# Editing a minibinder against a Crocinitomicaceae DNA repair protein

The target is a DNA repair protein from Crocinitomicaceae, possibly a single domain of it.

Target sequence: MERNTQNLQVKEIELSYRQDKAVYKGLKISSSEDAFNYFNQSFNQKLLSIQEQFLVIFLNRSNKPIGVLKLSTGGINSTVADIRLIMATALKSLSSAIIIAHNHPSGELKPSQSDIQLTKQIKDACKFFDLQLLDHLILNPVGEYSSFADEGIL

Starting binder: MTLNELEDELFAAMDRGAPDEEIIRLADLARAAAWEENGDPDDYIGTFVYDPETGHIKVIKEPR

Every structure and outcome here is computed, with nothing measured in a lab.

## E7Y

What happens when tyrosine replaces Glu7 in the binder's first helix?

Result: Predicted binding is greatly reduced. Glu7 forms a salt bridge with target Lys92. Tyrosine gives this up, hydrogen-bonding instead to the backbone of target Ala88 and Lys92, while binder Asn4 loses its bond to Lys92. The ring may fit poorly here.

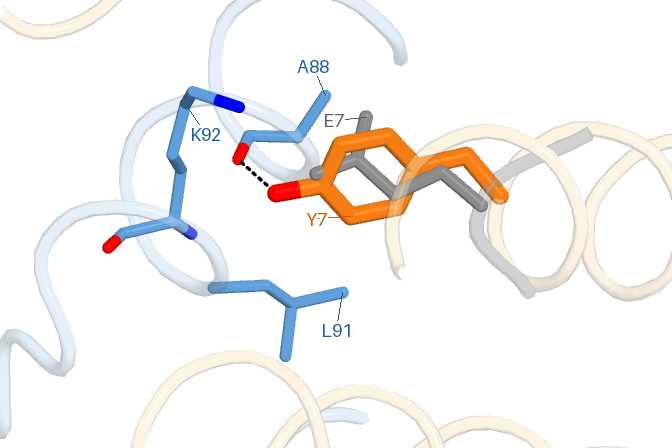
E7Y beside target Ala88, Leu91 and Lys92, with the old side chain gray, the new one orange and target residues blue. In every panel, a dashed line is a polar contact in that particular model; some don't hold up in repeat predictions, and the text doesn't count them.

## M14P

How does proline fare at first-helix Met14?

Result: Predicted binding is essentially unchanged. Met14 only grazes target Arg84 and Phe129, and proline makes no lasting contact, so there is probably little to lose.

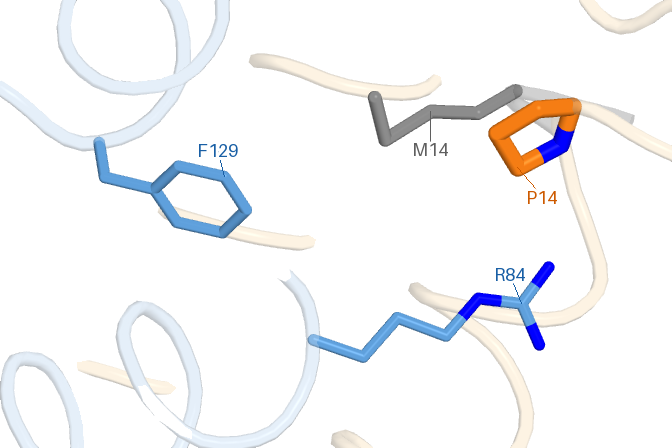
M14P near target Arg84 and Phe129.

## E7K

What does reversing the charge of binder Glu7 do?

Result: The edit is predicted to be very harmful, and no reliable pose emerges. Lysine puts a positive charge beside target Lys92, plausibly turning attraction into repulsion.

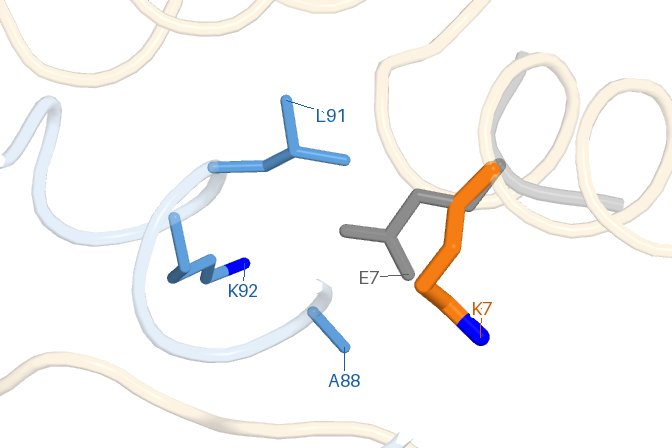
E7K with target Ala88, Leu91 and Lys92.

## F11M, M14A and P41D

What follows from changing two first-helix residues and a loop proline?

Result: The mutant badly underperforms in silico, with no dependable pose. In the incumbent, still the starting design, Phe11 rests against target Arg84 and Ala88, and Pro41 against target Leu94. These edits remove nonpolar surface, but their effects cannot be separated.

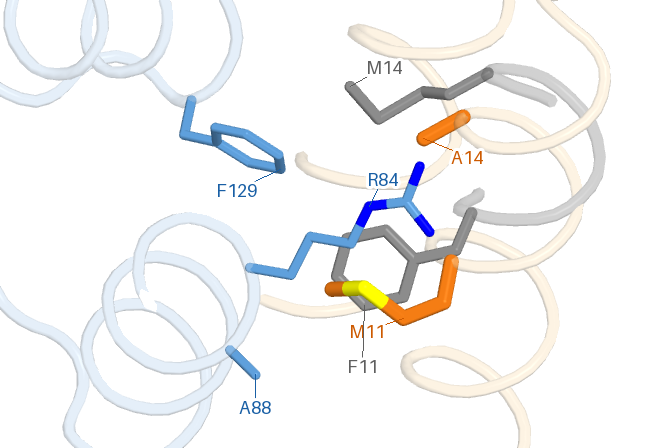
F11M and M14A near target Arg84, Ala88 and Phe129.

## N38R

How does arginine compare with Asn38 in the binder's second helix?

Result: Predicted binding is reduced. Asn38 hydrogen-bonds to the backbone of target Lys92, whereas arginine merely brushes that region. A long, positive side chain may be ill-suited to it.

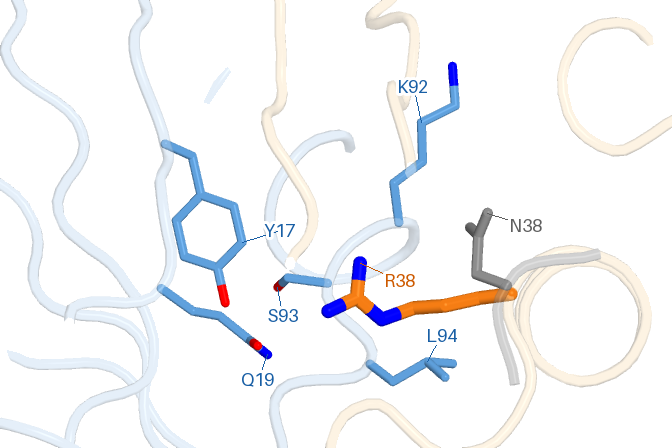
N38R among target Tyr17, Gln19, Lys92, Ser93 and Leu94.

## L10F, F11I and A34L

What comes of exchanging three nonpolar residues in the binder's helices?

Result: The set is predicted to diminish binding sharply, leaving the pose uncertain. Leu10, Phe11 and Ala34 originally meet target Phe129, Ala88 and Leu94, respectively. Shape may matter as much as hydrophobicity, though no single edit can be blamed.

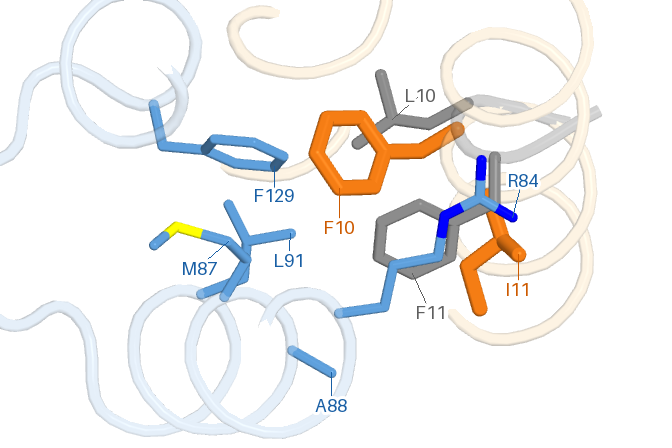
L10F and F11I, laid onto the earlier pose, with target Arg84, Met87, Ala88, Leu91 and Phe129.

## P41D

What does aspartate alone do at the binder's loop residue Pro41?

Result: It is predicted to be harmful. Proline's ring lies against target Leu94, while aspartate finds no stable partner. A charge probably suits this nonpolar neighbor poorly, and the loop may also loosen.

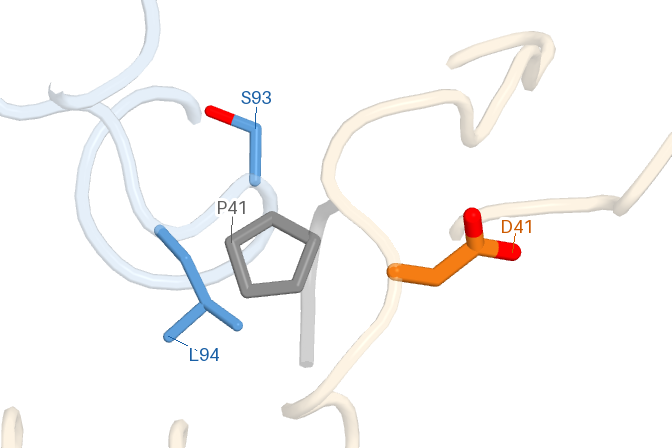
P41D beside target Ser93 and Leu94.

## F11Q, I24D and F48Y

How does the binder respond to added polarity in both helices and its first strand?

Result: Predicted binding is severely reduced, and the mutant cannot be placed reliably. The original residues touch target Arg84 and Ala88 (Phe11), Phe128 (Ile24), and Thr89 and Ser93 (Phe48). Burying polar groups could be costly at any of these sites.

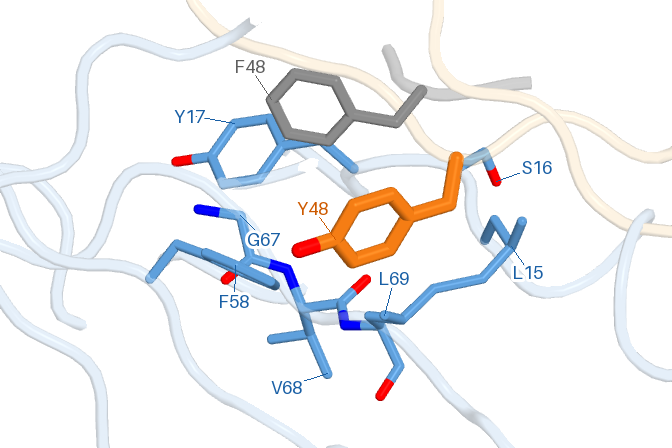
F48Y, laid onto the earlier pose, with target Leu15, Ser16, Tyr17, Phe58, Gly67, Val68 and Leu69.

## W35Y

What is the effect of tyrosine at second-helix Trp35?

Result: The edit is predicted to be harmless, with no gain either. Both rings lean on target Leu94, so the smaller one appears sufficient. The incumbent keeps Trp35.

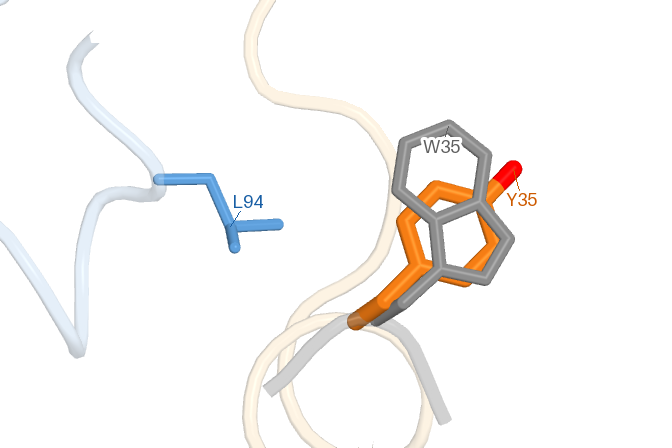
W35Y next to target Leu94.

## L3Y

What happens with tyrosine at Leu3, near the start of the binder's first helix?

Result: Predicted binding is improved, and this mutant becomes the incumbent. Leucine contacts only target Lys92. Tyrosine adds packing against target Leu91 and a hydrogen bond to the backbone of target Ala88, a combination that likely explains the gain. Binder Glu7 and Asn38 lose their polar links to Lys92, so neither link seems indispensable.

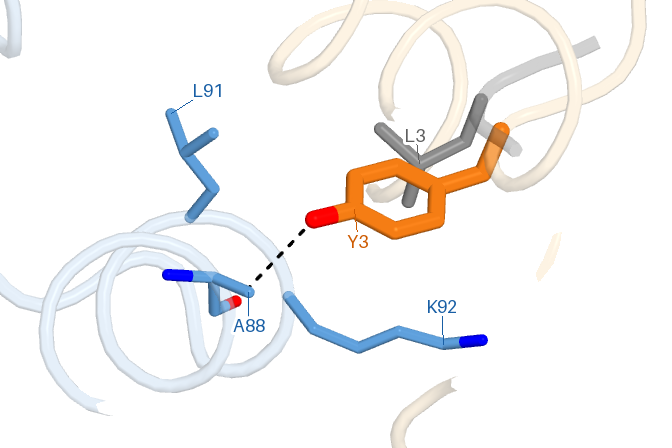
L3Y with target Ala88, Leu91 and Lys92.

## N4R, R31Y and P41V

How does the Tyr3 incumbent take an edit in each helix and one in a loop?

Result: The mutant underperforms heavily in silico and has no trustworthy pose. Binder Arg31 hydrogen-bonds to the backbone of target Phe129, Pro41 touches target Leu94, and Asn4 skims target Lys92. Losing the arginine is one possible cause among several.

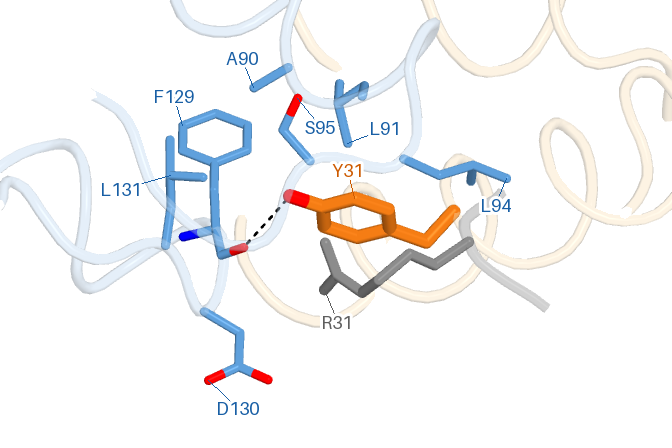
R31Y amid target Ala90, Leu91, Leu94, Ser95, Phe129, Asp130 and Leu131.

## R31E

What does glutamate do in place of second-helix Arg31?

Result: It is predicted to diminish binding. Arginine lies along target Leu91 and Leu94 and donates a hydrogen bond to target Phe129's backbone. Glutamate hardly reaches the leucines, cannot donate that bond, and may be repelled by target Asp130.

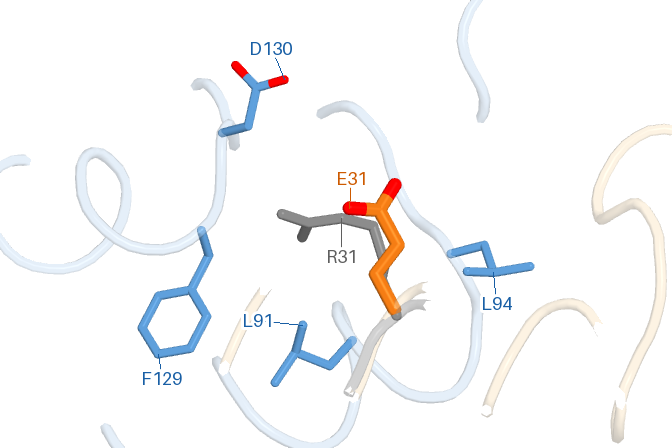
R31E near target Leu91, Leu94, Phe129 and Asp130.

## D15S, P41V and I45V

What follows from editing the binder's first helix, loop and first strand together?

Result: Predicted binding is reduced, and the pose moves. Serine loses Asp15's salt bridge to target Arg84. Both valines turn to target Ile66, Val41 by packing and Val45 by a backbone hydrogen bond, leaving target Leu94 and Lys21, respectively. The new contacts apparently fail to offset the losses.

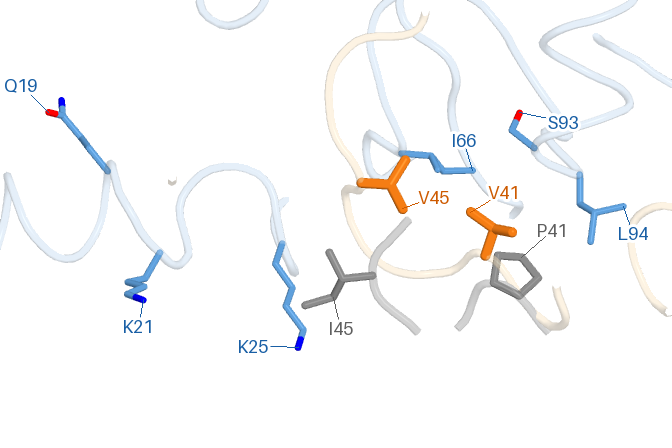
P41V and I45V with target Gln19, Lys21, Lys25, Ile66, Ser93 and Leu94.

## E7Y, F11W and R64H

How do two larger first-helix residues and a terminal histidine fare?

Result: Together they are predicted to be very harmful. Tyr7 hydrogen-bonds to the backbone of target Arg84 and Ala88, while Trp11 trades target Ala88 for Met87 and Phe129. Binder position 64 has no persistent contact either way. The contacts do not explain the drop, although E7Y also underperformed alone.

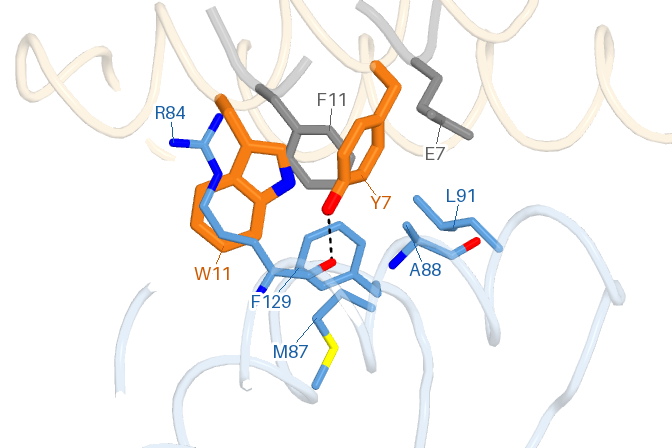
F11W and E7Y with target Arg84, Met87, Ala88, Leu91 and Phe129.

## A30V, R31D and V59L

What comes of two second-helix edits and one in the binder's second strand?

Result: Predicted binding is strongly reduced, with a displaced pose. Val30 settles against target Leu91, but Asp31 loses the bond to target Phe129, Leu59 slips from target Lys92, and Tyr3 loses its bond to target Ala88. This echoes R31E, without isolating aspartate's role.

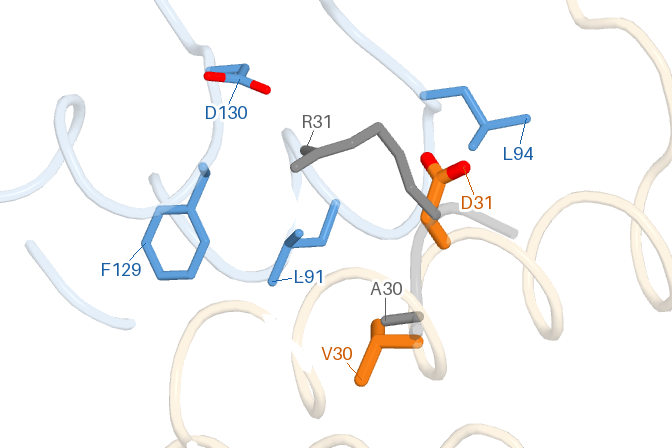
R31D and A30V near target Leu91, Leu94, Phe129 and Asp130.

## F11P

What does proline do at first-helix Phe11?

Result: The mutant underperforms by a wide margin in silico. Proline still touches target Arg84 but loses Ala88, and binder Ile57 and Val59 also lose contacts. Removing the aromatic ring and distorting the helix may both contribute.

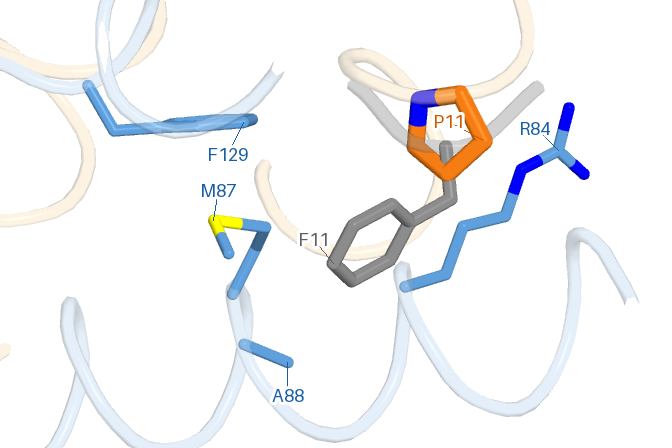
F11P beside target Arg84, Met87, Ala88 and Phe129.

## A27L, I45V and G46A

How does a second-helix leucine combine with two first-strand edits?

Result: The combination is predicted to boost binding and becomes the incumbent, retaining Tyr3. Ala27 touches only target Phe129, while leucine also reaches Leu91, plausibly filling nonpolar space. Val45 leaves target Lys21, and position 46 switches its backbone hydrogen bond from target Gln19 to Ile66. Binder Phe11 and Met14 now press on Phe129 as Leu10 withdraws. No edit earns sole credit.

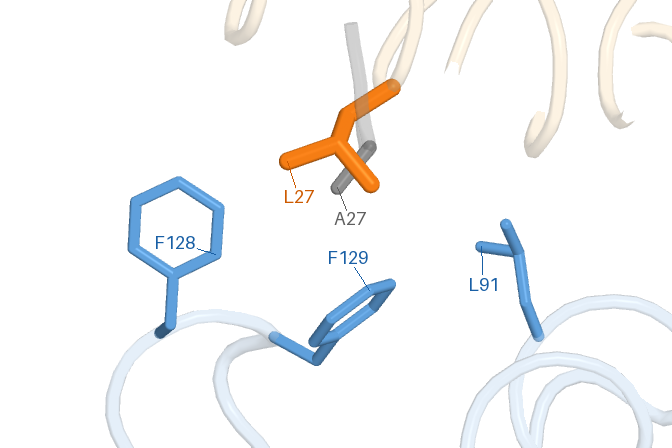
A27L with target Leu91, Phe128 and Phe129.

## L10D, M14A and D40L

What happens when two first-helix residues and a loop aspartate change in this incumbent?

Result: Predicted binding is drastically reduced, and no convincing pose remains. Alanine removes the Met14 side chain that now covers target Phe128 and Phe129. Leucine cannot keep Asp40's salt bridge to target Arg61, and Asp10 brings charge near target Leu91 and Phe129. Any of these could contribute.

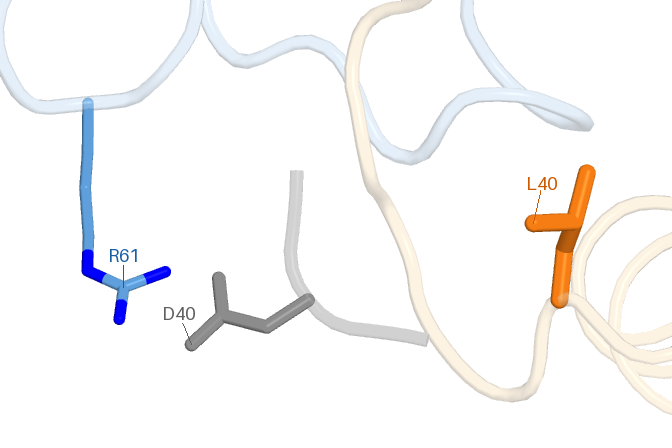
D40L, laid onto the earlier pose, beside target Arg61.

## What this target wants from a binder

The best design carries L3Y, A27L, I45V and G46A. It far outperforms the start in silico, and its interface is predicted with confidence.

Final binder: MTYNELEDELFAAMDRGAPDEEIIRLLDLARAAAWEENGDPDDYVATFVYDPETGHIKVIKEPR

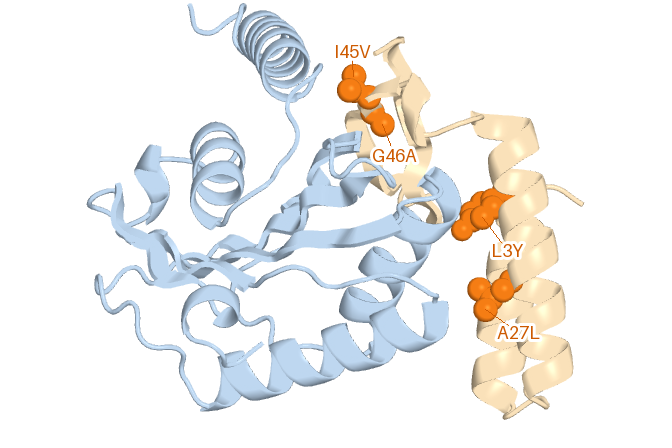
The final complex, with the target pale blue, the binder pale orange and side chains that differ from the start as orange spheres.

The predictions favor nonpolar coverage of target Ala88, Leu91, Leu94, Phe128 and Phe129, supported by backbone hydrogen bonds. The clearest single-edit evidence is for binder Tyr3, which both packs and hydrogen-bonds, Arg31, with its reach and positive charge, and Phe11 over proline. Pro41 and either Trp35 or Tyr35 suit target Leu94.

Other preferences rest on combined edits or modelled contacts. Binder Leu27 and Met14 supply hydrophobic bulk near target Phe129, Ala46 pairs backbones with target Ile66, and Phe48 lies against the target's strands. Acidic binder Asp15 faces target Arg84, while Asp40 and Asp42 face target Arg61.

In the binder, the predictions argue against tyrosine or lysine at position 7, proline at 11, acidic residues at 31 or 41, and arginine at 38.